Lessons from minibinder variants against lactase

The target is lactase, with this sequence: MPLYGNFCEGFAWSVATASYQIEGGWRADGKGLSIWDKFAHTPLKVGNDDNGDVACDSYHKINEDVDMLRRLKVNHYRFSISWPRILPDGTTRKINEAGLNYYHHLIDALLAVNIKPQVNKITSSYTAWTLMDNLEWATGFAEKFGLFYINRSDPSLPRIPKQSATHYATIVNCNGFPECAHGGGFSGFGGVCSRCRGGPLCPLGIHSRRHNHSCLPDL

The starting binder has this sequence: GDLGDYKFMFIFNFPNEADARALGKKERRYFKAFAGDDSDSDDENDPLVRSIYEKQDDGTVLLTTLVR

Predicted starting complex, target first:
């Protein structure tokens, strides 16, 4: 029996991050201080006294981050907004234009590659936590849940795909879970859905009529 | 570190438990086969792939899948 499902049109294939865990730039361009800045700067609150001052430096790496998303072939990106970056004093009396422009630029870059920004939970979605190795709160940078590895020894913080990125890209490209014998192939980065015997890459769901619009896998 | 033993995590949000559980079974089969486990055994707490199902306040079901 094939492992493929046929998710409906508009199904959200997503990855997620959280602003403090990836952005860095903690004092950049007029950003105010957050409760997370205070928490992580408190000794012994986070593993190895790690903090989000630099994190993954996503504040300065929009193009690199969008490139990771494009390579995964996801159609949604779930991120959070660091409000002290936009509202440094927590009120609308001061709006930090540089912070607002960061999120505007991120959203524009996402839309340019047909990725929908997502700030809320979507009921019918598959979301991978997380896009890249980041600050996992109490454990600091010790937990490695990212689809992309961040080499923190290199000051440029390069984003290097893991095998998990290959898996997720394959699942996204197939709109389901392909069935392969052990050692099943993954051709290049970005996921080419192939059956181990050369079957169809992404079988169209015979069980999903176009006017039925079922959003559930054919399980 | 118990979470340090897992290499990545997937989160599904579903409108009902039956569909979430059916998908979890497909996930476990996929990742086990890729890791070279050709067995037909299906255990939600498999050492390679763990499936956790949580009913949410809005009636949807969250499937968290941890892969080693």
């Amino acid at each position: 029996m094939p492992l493929y499902g046929n998710f409906c049109e508009g199904f959200a294939w997503s990855v997620a991050t959280a602003s403090y865990q990836i952005e860095g730039g903690w004092r950049a361009d007029g950003k105010g201080l957050s409760i997370w800045d205070k928490f992580a700067h408190t000794p012994l609150k986070v593993g190895n006294d790690d903090n989000g001052d630099v994190a993954c430096d996503s504040y300065h790496k929009i193009n690199e981050d969008v490139d990771m998303l494009r390579r995964l072939k996801v159609n949604h990106y779930r991120f959070s907004i660091s409000w002290p970056r936009i509202l440094p004093d927590g009120t609308t009396r001061k709006i930090n234009e540089a912070g607002l422009n960061y999120y505007h630029h991120l959203i524009d870059a996402l839309l340019a590659v047909n990725i929908k920004p997502q700030v809320n939970k979507i009921t019918s979605s598959y979301t991978a936590w997380t896009l890249m190795d980041n600050l996992e709160w109490a454990t600091g940078f010790a937990e490695k849940f990212g689809l992309f590895y961040i080499n923190r020894s290199d000051p440029s913080l390069p984003r290097i795909p893991k095998q998990s990125a290959t898996h997720y890209a394959t699942i996204v490209n197939c709109n389901g879970f392909p069935e392969c014998a052990h050692g099943g192939g993954f051709s290049g980065f970005g996921g080419v859905c192939s059956r181990c015997r050369g079957g169809p890459l992404c079988p169209l769901g015979i069980h999903s009529r176009r006017h039925n619009h079922s959003c559930l896998p054919d399980l | 570190g118990d979470l340090g033993d897992y290499k990545f995590m997937f989160i599904f949000n579903f409108p009902n438990e039956a569909d979430a559980r059916a998908l979890g079974k497909k996930e476990r089969r996929y990742f086990k086969a890729f890791a070279g486990d050709d067995s037909d055994s299906d255990d939600e707490n498999d050492p390679l792939v763990r499936s956790i199902y949580e009913k949410q306040d809005d009636g949807t079901v969250l499937l968290t899948t941890l892969v080693r």

All structures and binding outcomes here are computed, and none has been measured in an experiment.

Is the I11F/F34L mutant predicted to be a better binder than the starting design?

Result: Yes, predicted far better, so it becomes the reference, the best design so far on which new mutants are built. In the binder's first strand, Phe11 keeps the backbone hydrogen bond that Ile11 makes with target Thr127 and adds packing against target Trp129. In the binder's first helix, Leu34 rests on target His167 but gives up Phe34's contact with Gln163. The binder also moves: its Phe8 gains target Leu147 and His167, its Phe12 trades target Phe7 for Ser124, its Asn13 leaves target Lys121, and its Tyr30 loses a hydrogen bond to target His167. The new aromatic contact may help, but neither replacement can be credited alone.

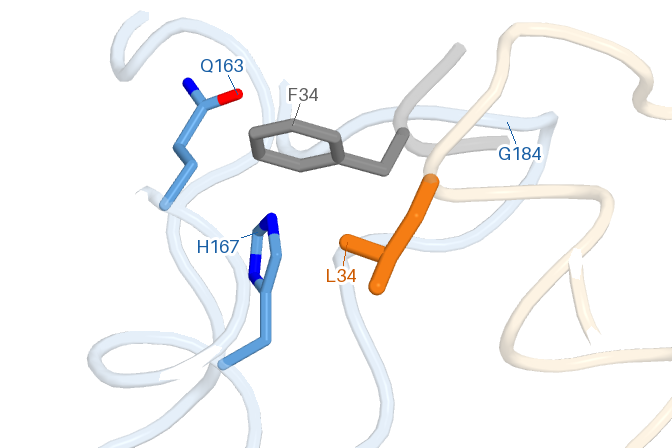
Binder replacement F34L is shown with the old side chain in gray, the new one in orange, and target Gln163, His167 and Gly184 in blue. These views use one predicted model apiece and draw its polar contacts as dashes; a bond that most other predictions lack is treated as absent in the text.

Is N13I expected to raise or lower affinity?

Result: It is expected to lower it greatly, and the reference stands. Binder Asn13, in the first strand, lies against target Thr123. With isoleucine, the binder cannot be placed reliably, leaving no new contacts to compare. A branched, nonpolar side chain may be a poor match for this polar neighbor.

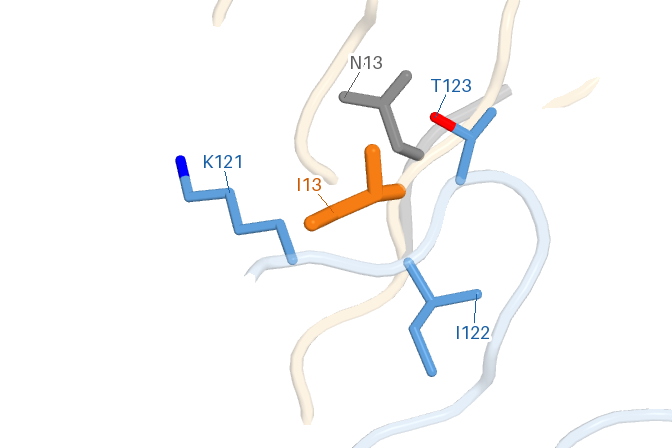
Binder replacement N13I is shown with target Lys121, Ile122 and Thr123.

Does the N13D mutant hold on to the target more tightly?

Result: Seemingly not; its predicted grip loosens, so Asn13 stays. Binder Asp13 exchanges target Thr123 for Lys121 and forms backbone hydrogen bonds with target Ser124 and Ser125. As the binder repositions, however, its Phe8 loses target Leu147 and His167. A local gain may be outweighed by losses farther along the strand.

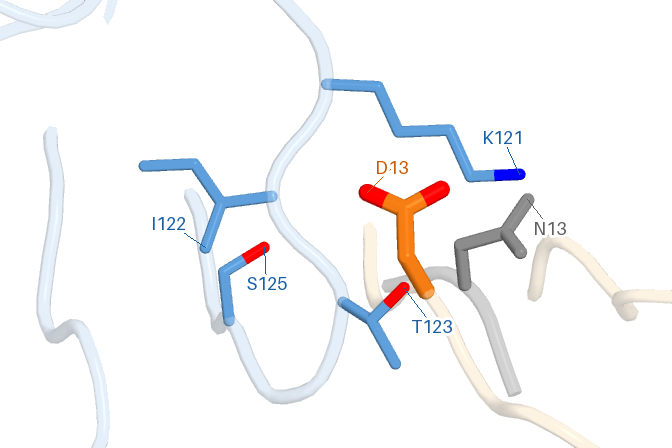
Binder replacement N13D is shown with target Lys121, Ile122, Thr123 and Ser125.

Does the K7A/F10W mutant retain, exceed or fall short of the reference's binding?

Result: It is predicted to fall short and is set aside. In the first strand, binder Lys7 only grazes target Phe145, and Ala7 only grazes target Lys144. Binder Trp10 keeps Phe10's contacts with target Tyr126, Ala128 and Tyr168 and adds Ile171. The binder settles differently, its Phe31 gaining target His167 while its Phe8 loses target Leu147 and His167 and its Phe12 loses target Ser124. The larger ring may displace the strand, though K7A could also contribute.

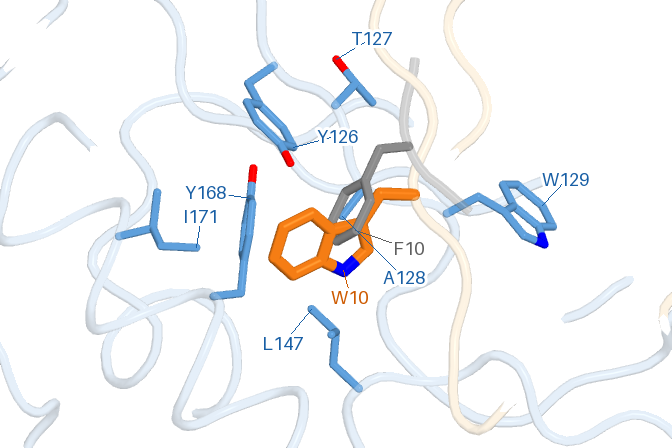
Binder replacement F10W is shown with target residues including Tyr126, Ala128, Tyr168 and Ile171.

Is the F12M mutant predicted to be the better binder here?

Result: Yes, predicted better, and it becomes the reference. Binder Phe12, in the first strand, touches target Phe11, Ser124, Ser125 and Tyr126, while Met12 keeps just the aromatic partners, Phe11 and Tyr126. A flexible, nonpolar chain may fit against those rings more comfortably than a rigid ring does. Touching more residues need not mean fitting better.

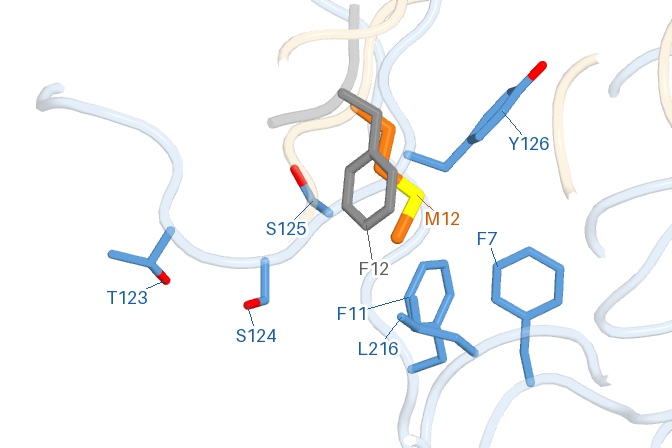
Binder replacement F12M is shown with target residues including Phe11, Ser124, Ser125 and Tyr126.

Is A35S expected to enhance or reduce affinity?

Result: It is expected to do neither, so the reference is unchanged. The binder moves, but neither alanine nor serine at this helix position makes lasting contact with the target. The added hydroxyl apparently finds no partner there.

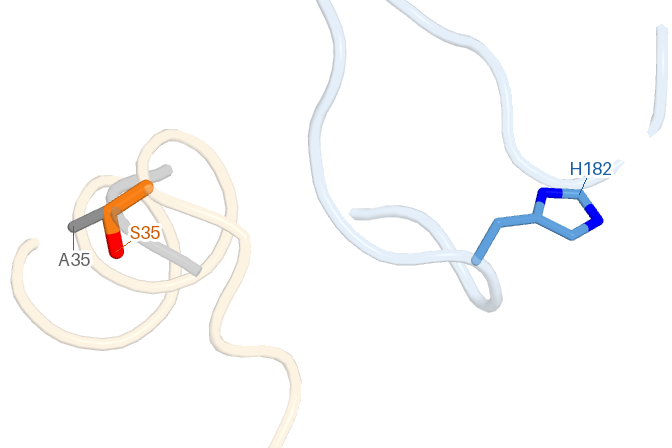
Binder replacement A35S is shown with target His182.

Does the L3S/P47E mutant grip the target more firmly?

Result: Seemingly not; its modeled grip stays similar, and neither replacement is kept. Both sit in binder loops. Leu3 brushes target Glu143, whereas Ser3 has no consistent partner, and position 47 has none as either proline or glutamate. There seems to be little at stake in either place.

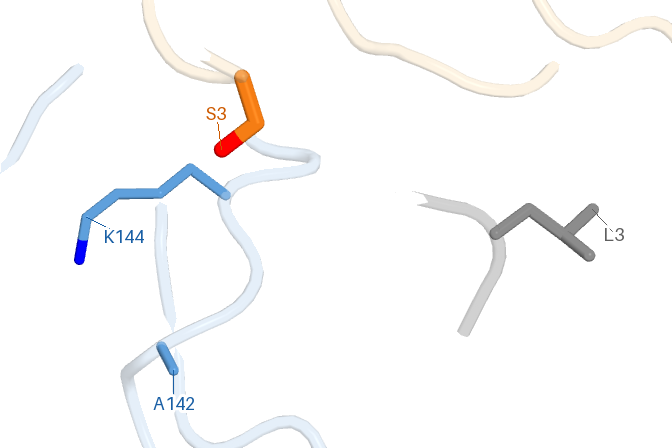
Binder replacement L3S is shown with target Ala142 and Lys144, with the old binder laid onto the new pose.

Does the L3K mutant match, surpass or trail the reference?

Result: It is predicted to match it, and Leu3 stays. Lysine might seem a natural partner for target Glu143, which binder Leu3 lightly touches. Yet the binder changes position and Lys3 forms no stable target contact. A nearby opposite charge does not guarantee a salt bridge.

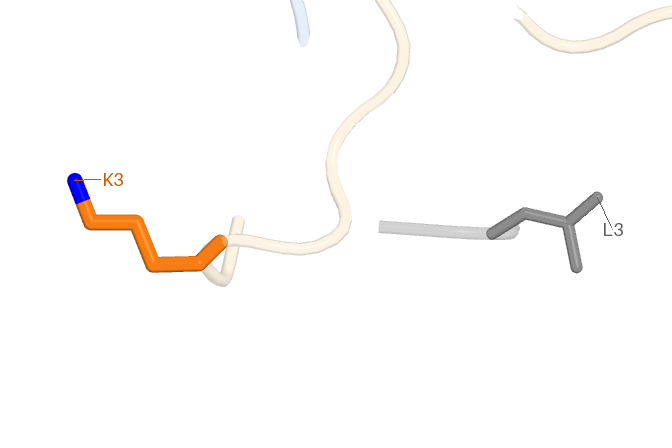
Binder replacement L3K is shown with the old binder laid onto the new pose and no target residue close enough to draw.

Is the A35T mutant predicted to bind better than the reference?

Result: No, predicted comparable, and it is not carried forward. Threonine, like alanine and serine, finds no steady target partner from this spot on the binder's helix. That probably explains why these small side chains behave alike.

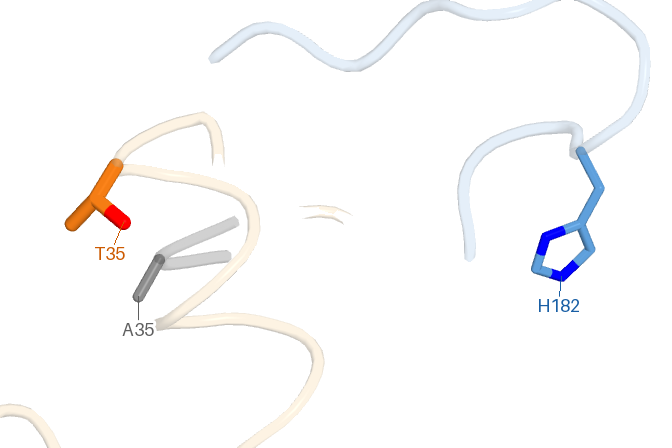
Binder replacement A35T is shown with target His182.

Is Y30R expected to strengthen or weaken binding?

Result: It is expected to weaken it sharply, so Tyr30 stays. From the binder's helix, Tyr30 lies against target Ile171, Phe177 and Pro178. The arginine mutant yields no trustworthy bound arrangement. A reasonable inference is that this nonpolar patch suits an aromatic ring much better than a flexible, charged side chain.

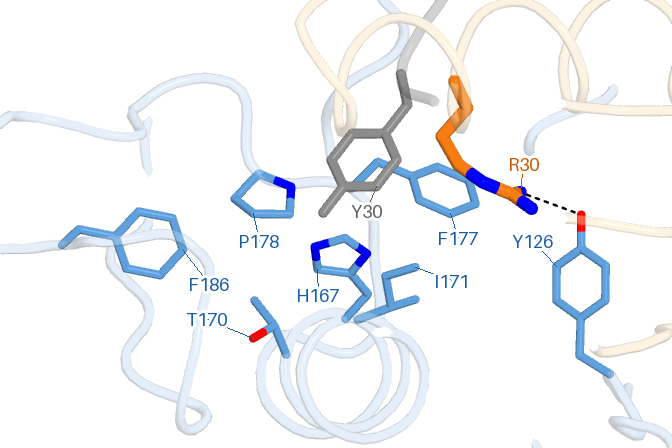
Binder replacement Y30R is shown with target residues including Ile171, Phe177 and Pro178.

Does the A22E mutant hold the target more tightly?

Result: Seemingly not; its predicted hold is about the same, and Ala22 stays. On the binder's helix, Ala22 has no regular target contact in the reference, while Glu22 leans on target His211 and hydrogen bonds to it. The cost of taking a carboxylate partly out of water may cancel the gain.

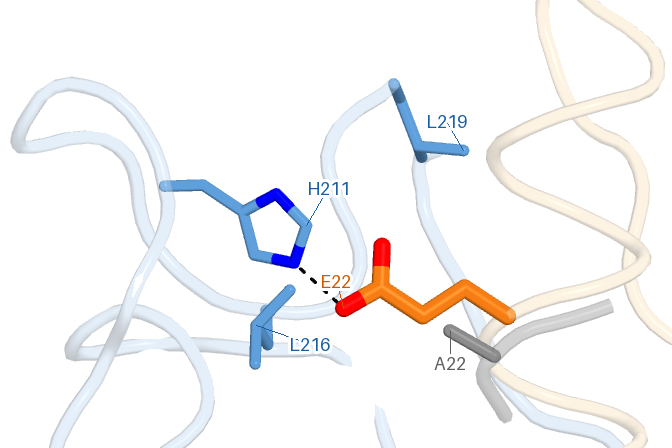
Binder replacement A22E is shown with target His211, Leu216 and Leu219.

Does the Y6G/D19W mutant retain, exceed or fall short of the reference's binding?

Result: It is predicted to fall far short, and both replacements are dropped. Binder Tyr6, in a loop, skims target Lys144 and Phe145, contacts that Gly6 lacks. On the helix, binder Trp19 reaches target Leu216 and Leu219, where Asp19 has no steady partner. The complex rearranges: binder Leu3 meets target Tyr149, and binder Lys7 gains target Phe145 and a salt bridge to Glu143. Meanwhile binder Phe8 loses target His167, and binder Phe31 loses target Phe177. A looser loop, a bulkier helix or both could be responsible.

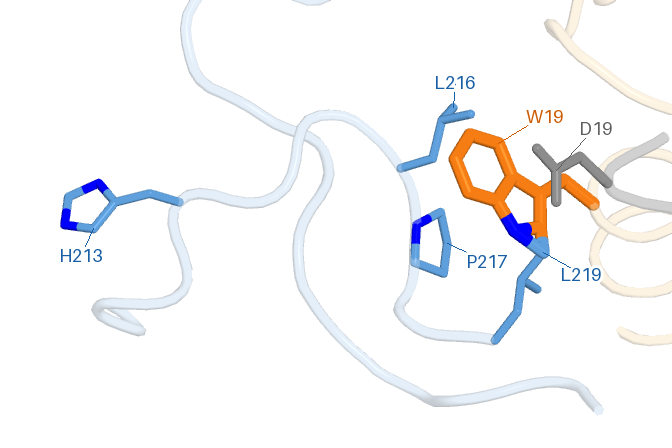
Binder replacement D19W is shown with target His213, Leu216, Pro217 and Leu219.

Is the K26M/A33L mutant predicted to be the better binder?

Result: No, predicted worse, and the reference stands. On the helix, binder Lys26 rests against target Tyr4 and Phe177, while Met26 hardly reaches Phe177. Binder Leu33 loses Ala33's faint contact with target Ala181 and His182. The binder moves, and its Phe31 also leaves target Phe177. Poorer coverage of that ring may explain the decline, but the two replacements cannot be separated.

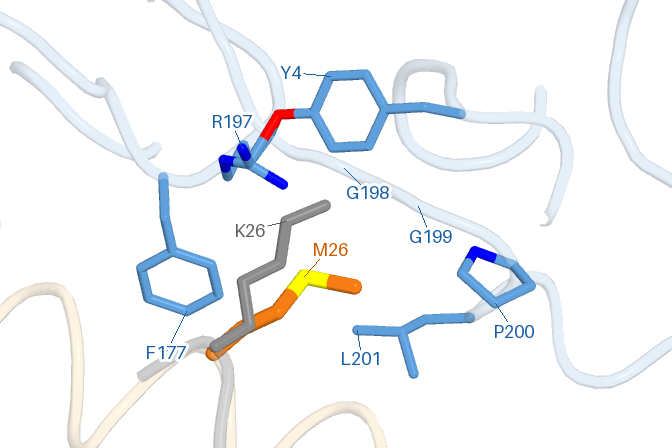
Binder replacement K26M is shown with target residues including Tyr4 and Phe177.

Is Y30F expected to raise or lower affinity?

Result: It is expected to lower it, so Tyr30 is kept. Binder Phe30 meets target Ile171, Phe177 and Pro178 just as tyrosine does, although the binder sits differently. The hydroxyl appears to matter, but the contacts do not show why.

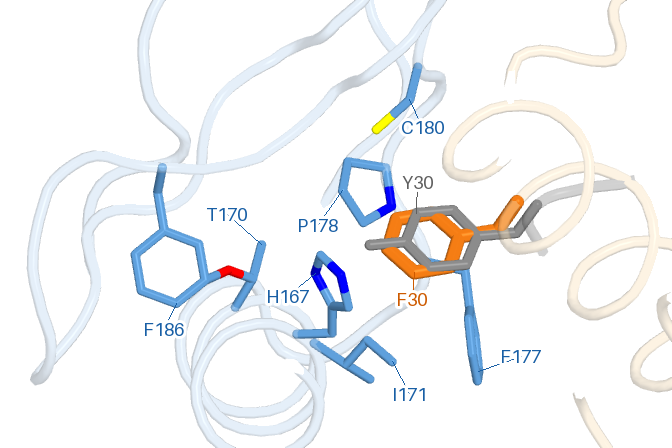
Binder replacement Y30F is shown with target residues including His167, Ile171, Phe177 and Pro178.

Does the G4Y mutant cling to the target more tightly?

Result: Seemingly not; its computed grip stays similar, and Gly4 remains. In the binder's loop, Gly4 hydrogen bonds through its backbone to target Glu143, while Tyr4 lies against that residue instead. The exchange of a hydrogen bond for packing may be roughly even.

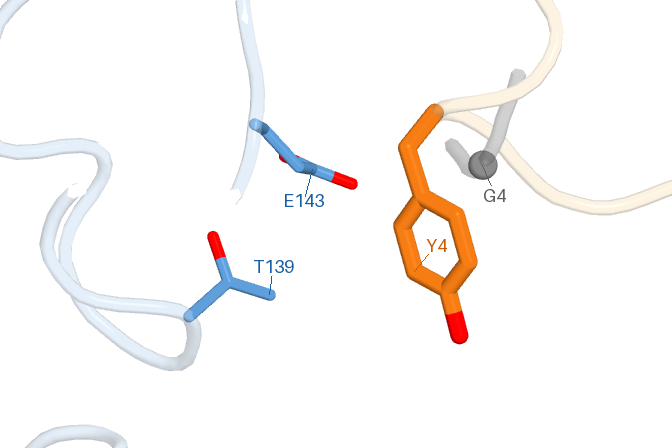
Binder replacement G4Y is shown with target Thr139 and Glu143.

Does the F10V/E27N mutant match, surpass or trail the reference?

Result: It is predicted to trail by a wide margin and is discarded. In the reference, binder Phe10 reaches from the strand to target Tyr126, Ala128 and Tyr168. Binder Glu27, on the helix, hydrogen bonds to target Tyr126 and lies against both it and Phe177. The mutant has no dependable placement. Shortening both side chains may strip support from around target Tyr126, though the share of each is unknown.

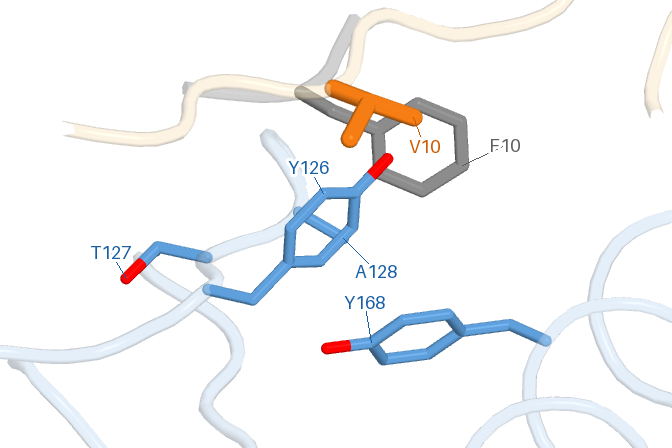
Binder replacement F10V is shown with target Tyr126, Thr127, Ala128 and Tyr168, with the mutant laid onto the earlier design's pose.

Is the M9E mutant predicted to bind better than the reference?

Result: No, predicted far worse, so Met9 stays. In the first strand, binder Met9 forms a backbone hydrogen bond with target Trp129 and nestles against Trp129 and Phe145. Glu9 keeps the bond but loses the packing, and the binder shifts. A charged carboxylate probably suits these aromatic faces poorly, and backbone pairing alone does not seem to compensate.

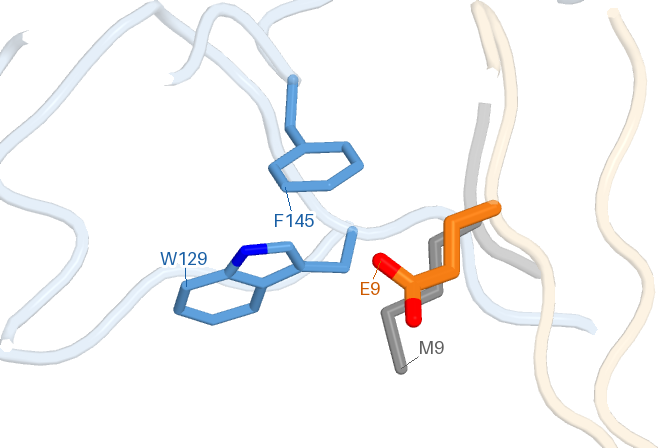
Binder replacement M9E is shown with target Trp129 and Phe145.

Is F8M expected to enhance or reduce affinity?

Result: It is expected to enhance it, and the mutant becomes the reference. In the first strand, binder Phe8 touches target Leu147, Ser164 and His167, while Met8 keeps only Ser164 as the binder repositions. The contacts do not explain the gain, though a slimmer, more flexible side chain might let the strand settle more easily.

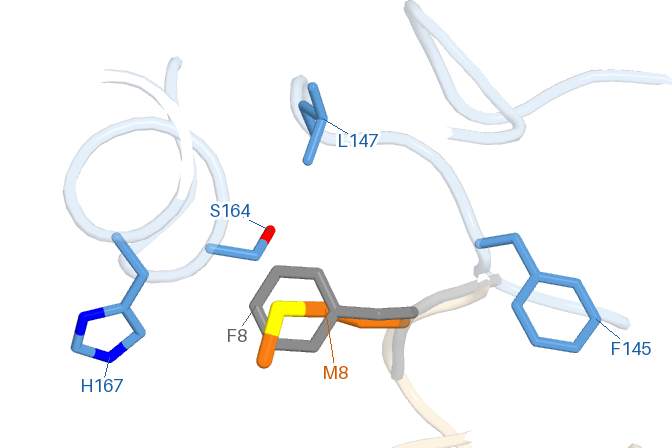
Binder replacement F8M is shown with target Phe145, Leu147, Ser164 and His167.

The best design overall carries F8M, I11F, F12M and F34L and is predicted to bind far better than the start, with a confidently modeled interface. Its sequence is: GDLGDYKMMFFMNFPNEADARALGKKERRYFKALAGDDSDSDDENDPLVRSIYEKQDDGTVLLTTLVR

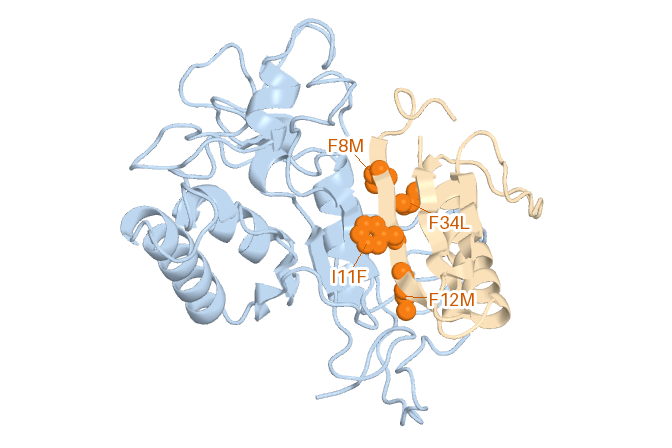
The whole final complex is shown with the target in pale blue, the binder in pale orange, and the side chains that differ from the start as orange spheres.

What, then, does this target want from a binder? The predictions favor a first strand that pairs its backbone with target Thr127 and Trp129 and covers the nearby surface with nonpolar side chains. In the final model, binder Met9 lies against target Trp129 and Phe145, binder Phe10 against target Tyr126, Ala128 and Tyr168, and binder Phe11 against target Arg78 and Thr127. Flexible methionine is favored over phenylalanine at binder position 8, beside target Ser164, and at position 12, beside target Phe7, Phe11, Ser125 and Tyr126.

On the binder's helix, the predictions favor tyrosine at position 30, over target Ile171, Phe177 and Pro178. They also favor keeping the long side chains of binder Lys26 and Glu27, which both rest on target Phe177 and respectively form a salt bridge with target Glu179 and a hydrogen bond with target Tyr126. Binder Leu34 covers target His167. The evidence for binder positions 10, 11, 26, 27 and 34 comes only from paired replacements, so it is less certain.

The predictions disfavor putting charge on the nonpolar patches, as in M9E and Y30R, removing the hydroxyl of binder Tyr30, and exchanging binder Asn13 for isoleucine or aspartate. Mutants that enlarge or shrink binder Phe10 also fare worse, as does Y6G/D19W, while the replacements tried at binder positions 3, 4, 22, 35 and 47 make little difference. Overall, the predictions favor preserving the fit of the strand and helix over adding contacts at the edges.